User: The target is the bacterial very short patch repair endonuclease: MADIVDKKMRSRMMSGIRSRDTKPEVQLRRVLHAAGFRYRLHVRSLPGTPDLVLPKHRAVIEVRGCFWHRHHECRFATTPATNPEFWQRKFAENVERDARNLEALTASNWRVAVVWECALRLDPDATGALVMAWLRGEEPRLVLGQDNVQF
The starting design is a 92-residue minibinder: QKINKFSDFSPEIKEFIIFGMKHFIEVYKENYKDDKDAKKAVEKAEELLKKIKNIEIDEFLEELEEIRSLVIGDRDLKNLIDFVKEEVKKAQ
How does it sit?

Reply: All structures and binding effects here are predictions, not measurements. The binder's helix 1 lays F16, F19 and H23 across a patch rich in aromatics, including target F67, W68, F76 and F86. From helix 4, binder R75 forms salt bridges with target E25 and D51, and binder F83 rests against target W68.

User: What does E26→K/R75→K do to the binder?

Reply: It is predicted to be helpful and becomes the template, the design that further substitutions build on. Binder K75 keeps arginine's salt bridges and its backbone hydrogen bond to target E117, while position 26 has no lasting contact either way. The contacts leave the gain unexplained.

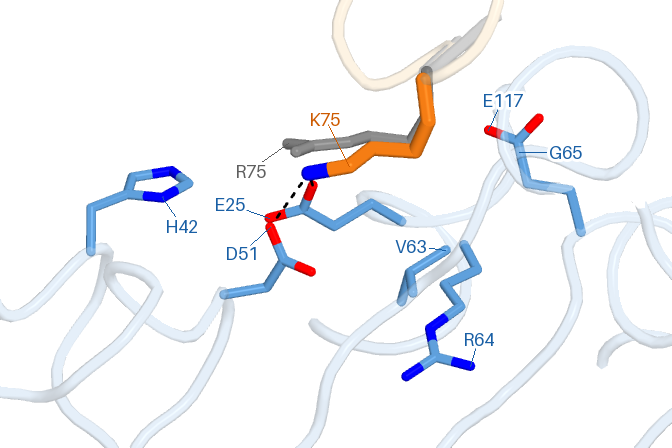
Binder R75→K near target E25, D51 and E117, with the old side chain gray, the new orange and target residues blue. In every panel, a dashed line is a polar contact in that particular model; a bond that most other predictions lack is treated as absent in the text.

User: What about L70→W/K75→F?

Reply: Predicted affinity is lower. Binder L70, in helix 3, only grazes target K23, and tryptophan finds no stable partner. Phenylalanine touches target E25 and V63 but forms no salt bridges, plausibly a poor trade in an acidic site.

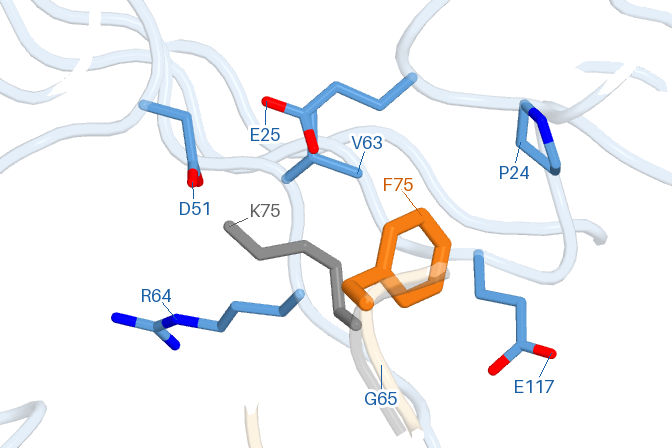
Binder K75→F near target E25, D51 and V63.

User: And N31→S, in helix 1?

Reply: It is predicted to be harmless but no improvement, so the template stands. Asparagine hydrogen-bonds to target R75 and leans on target F76, whereas the shorter serine just brushes target F76 and R121. Those asparagine contacts appear dispensable.

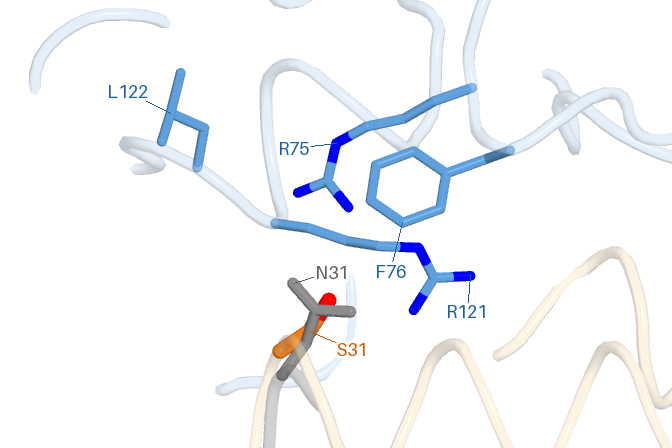
Binder N31→S near target R75, F76 and R121.

User: How does E15→K/L80→I fare?

Reply: It underperforms badly in silico, with no reliable binding pose. In the template, binder E15 hydrogen-bonds to target T82 and N83, and L80 in helix 4 contacts target W68. Lysine cannot accept hydrogen bonds and isoleucine branches closer to the backbone, so either might be responsible.

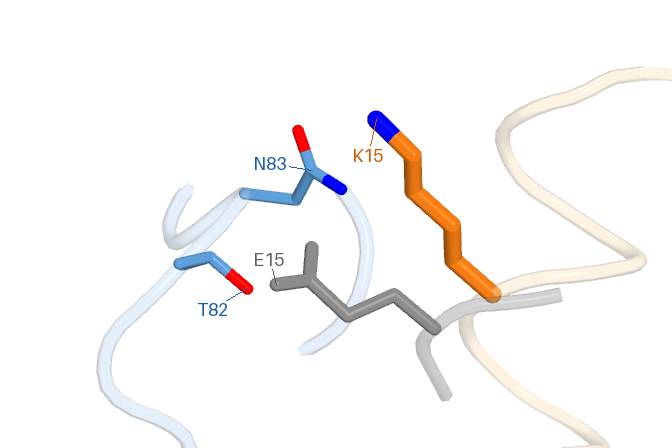
Binder E15→K near target T82 and N83.

User: What follows from D35→Y/K75→Y?

Reply: The pair is predicted to be harmful. Loop position 35 touches target T22 with either side chain. Binder Y75 hydrogen-bonds to target E25 and lies against D51, but a neutral hydroxyl probably cannot replace lysine's charge pairing.

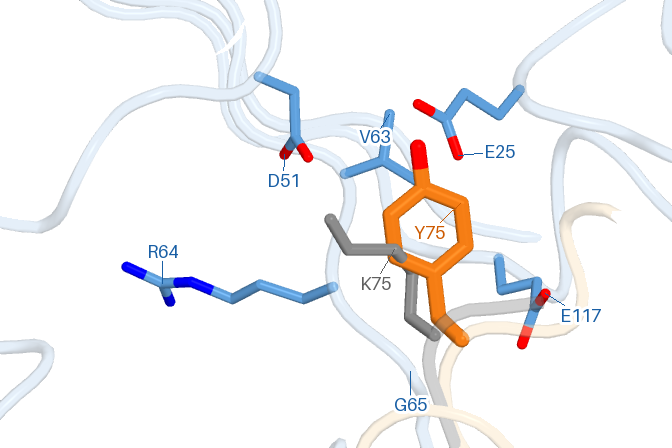
Binder K75→Y near target E25, D51 and E117.

User: And V27→R/Y28→W, in helix 1?

Reply: Predicted affinity drops. Arginine keeps valine's contacts with target F76 and R121 but brings a positive charge beside the latter, which may repel it. Tryptophan also gives up tyrosine's faint touch on target R121.

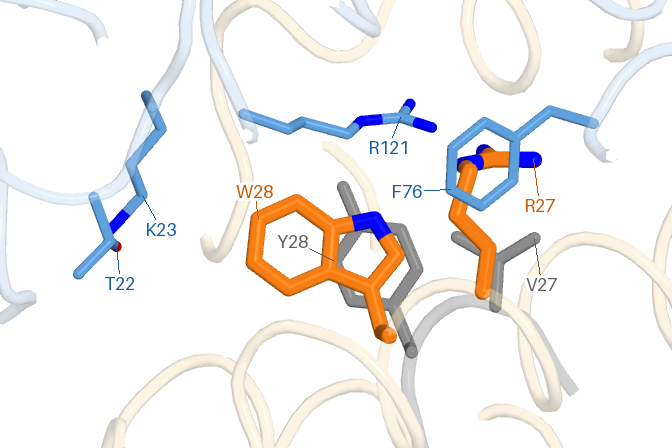
Binder V27→R/Y28→W near target F76 and R121.

User: What does E12→L do alone?

Reply: It underperforms in silico. Glutamate, in helix 1, rests on target F86, and leucine extends that contact to target N83 and W87. Elsewhere, binder N79 loses a hydrogen bond to target H69. The cause is unclear, but more hydrophobic contact does not ensure a better prediction.

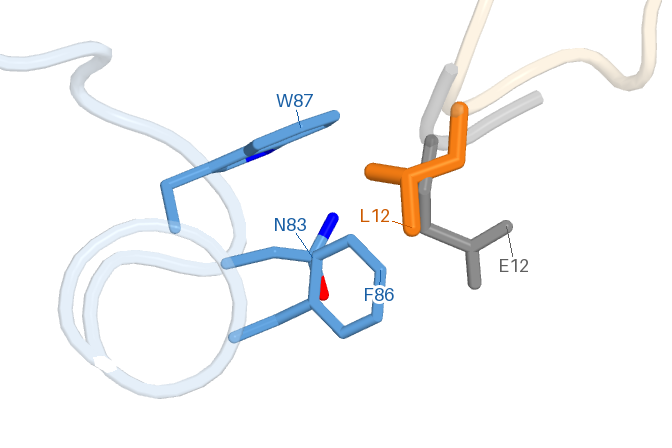
Binder E12→L near target N83, F86 and W87.

User: What about H23→L/E87→M?

Reply: This step is predicted to be very harmful, and no dependable pose emerges. Binder H23 nestles against target F67, F76 and T78, hydrogen-bonding to T78 and the F76 backbone. Binder E87, in helix 4, pairs with target K90. Neither replacement can reproduce those polar bonds, though the blame cannot be divided.

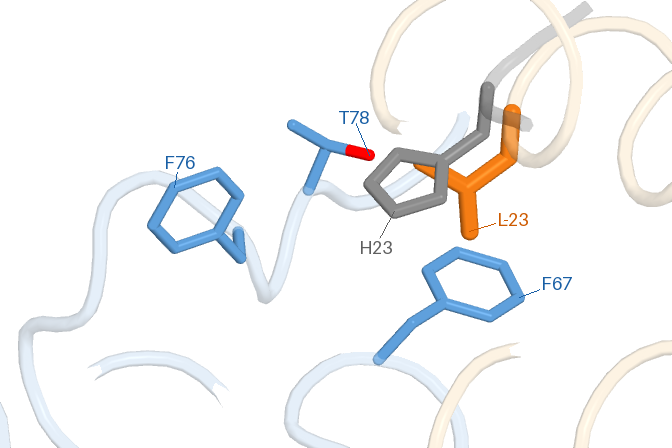
Binder H23→L, overlaid on the template's pose, near target F67, F76 and T78.

User: And D35→E?

Reply: It outperforms in silico and becomes the template. Aspartate touches target T22, while the longer glutamate has no consistent partner. A backbone hydrogen bond appears between binder G73 and target E25, so the benefit may be indirect.

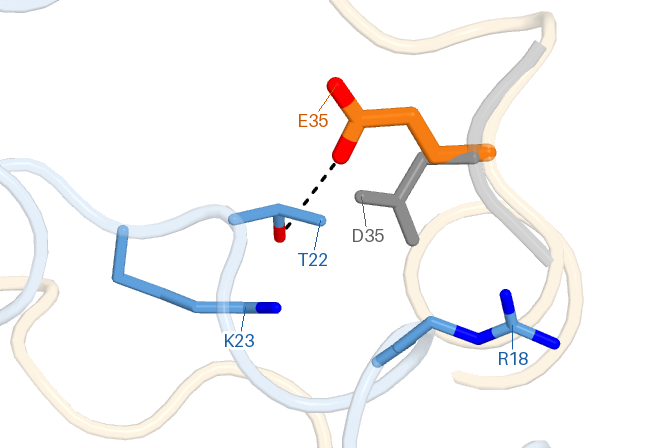
Binder D35→E near target T22 and K23.

User: How does G73→R/K75→T fare?

Reply: Predicted affinity is lower. Loop position 73 swaps that backbone bond for contact with target P24. Threonine hydrogen-bonds to target E117 but lacks lysine's reach and charge for E25 and D51. The pose shifts, and binder H23 loses its hold on target F76.

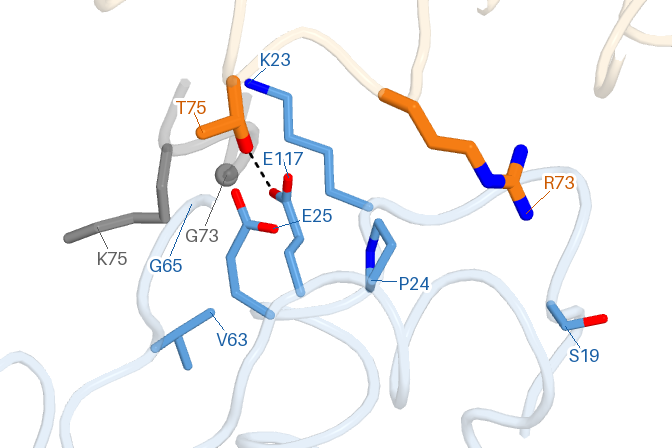
Binder G73→R/K75→T near target P24, E25 and E117.

User: What about I13→L/G20→A, both in helix 1?

Reply: Predicted affinity is higher, and both enter the template. Leucine meets target F86 as isoleucine does, while alanine's methyl reaches target F67, where glycine offers no steady contact. That added packing and alanine's preference for helices could explain the gain, but neither substitution is tested alone.

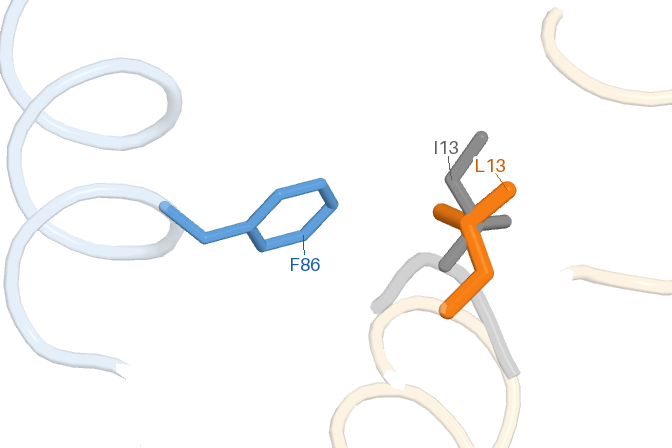
Binder I13→L near target F86.

User: And E12→K/K36→P?

Reply: It underperforms by a wide margin in silico. Glutamate sits against target N83 and F86, which lysine only skims. Loop position 36 stays off the target, though proline could constrain the backbone. The binder shifts, separating its E15 from target T82 and N83, and its F16 from target W68.

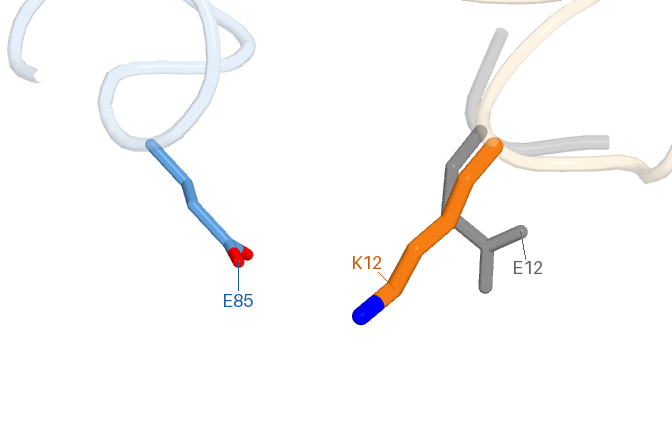
Binder E12→K near target E85, with the old binder overlaid on the new pose.

User: What does G73→D/K75→Y do?

Reply: It is predicted to be harmful. Aspartate loses glycine's backbone bond to target E25, and tyrosine keeps contact with target V63 and E117 but forfeits the salt bridges. Adding an acid while removing a positive charge probably suits this acidic region poorly.

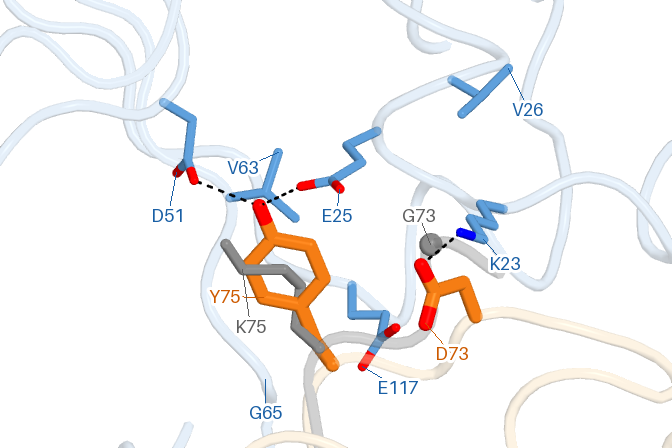
Binder G73→D/K75→Y near target E25, D51 and E117.

User: And G73→W/N79→G?

Reply: The pair outperforms in silico and becomes the template. Binder W73 gives up the backbone bond but spreads its ring over target P24, E117, L120 and R121. In helix 4, glycine largely relinquishes asparagine's contact with target W68, which binder A20 now reaches. The tryptophan's broad packing is a plausible cause, though glycine may contribute.

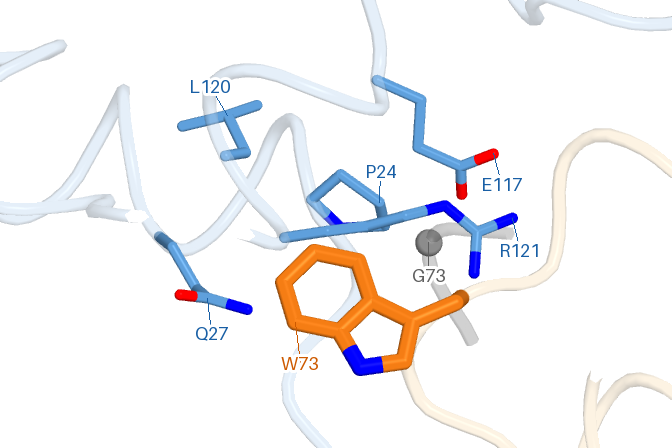
Binder G73→W near target P24, E117, L120 and R121, with the old binder overlaid on the new pose.

User: How about N31→I/F83→V?

Reply: Predicted affinity is much lower. Isoleucine trades the hydrogen bond to target R75 for contact with target F76. Valine still touches target W68 but no longer reaches target K90. Since serine is tolerated at 31 in an earlier template, suspicion leans toward the lost aromatic ring, though isoleucine is not cleared.

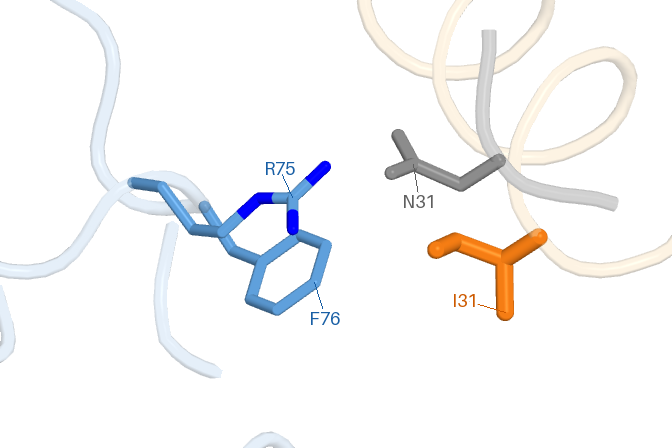
Binder N31→I near target R75 and F76.

User: And Y32→Q/G79→I?

Reply: It is predicted to be strongly harmful. Binder Y32, in a loop, lies against target R121 and hydrogen-bonds to it, whereas glutamine does neither. Isoleucine presses on target W68, and binder A20 loses that contact. The missing tyrosine, crowding at W68, or both may be responsible.

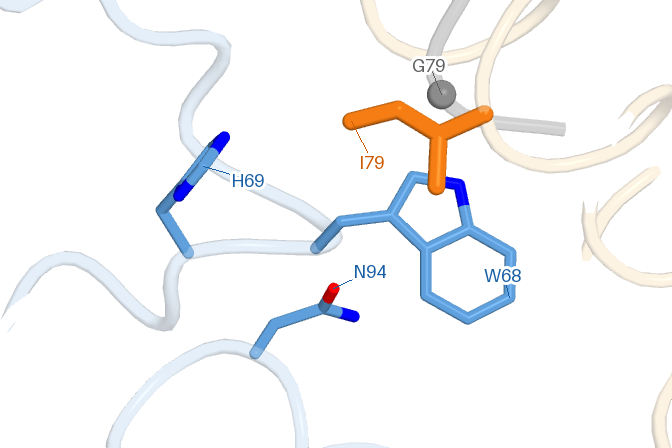
Binder G79→I near target W68 and H69.

User: Which design comes out best?

Reply: The template carrying I13→L/G20→A/E26→K/D35→E/G73→W/R75→K/N79→G far outperforms the start in silico, with a confidently modelled interface.
Its sequence is: QKINKFSDFSPELKEFIIFAMKHFIKVYKENYKDEKDAKKAVEKAEELLKKIKNIEIDEFLEELEEIRSLVIWDKDLKGLIDFVKEEVKKAQ

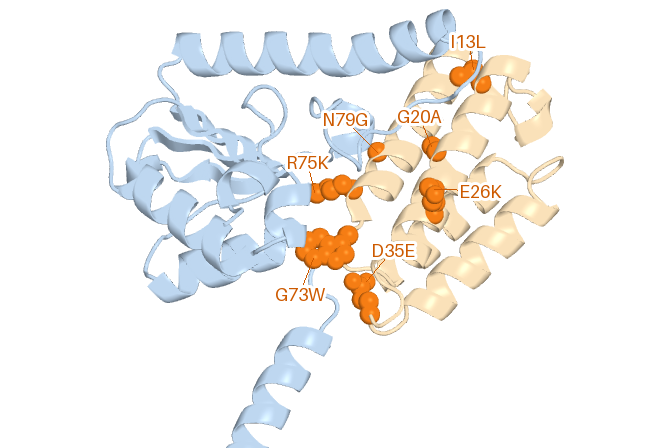
The final complex, with the target pale blue, the binder pale orange and side chains that differ from the start as orange spheres.

User: What does this target want from a binder?

Reply: The predictions favor hydrophobic side chains along the target's aromatic patch: binder L13, F16, F19 and a small A20 from helix 1, with L80 and F83 meeting target W68 from helix 4. They also favor hydrogen-bonding groups at binder E15, H23 and Y32, a broad ring at 73, and a long, positive side chain at 75 facing target E25. Glutamate is preferred at 12 and 35, while 31 tolerates a small polar residue.

They disfavor neutral residues at binder 75, leucine or lysine at 12, arginine at 27 beside target R121, a smaller side chain at 83 and branched bulk at 79. Most of these preferences come from paired substitutions, so each position's share remains an inference.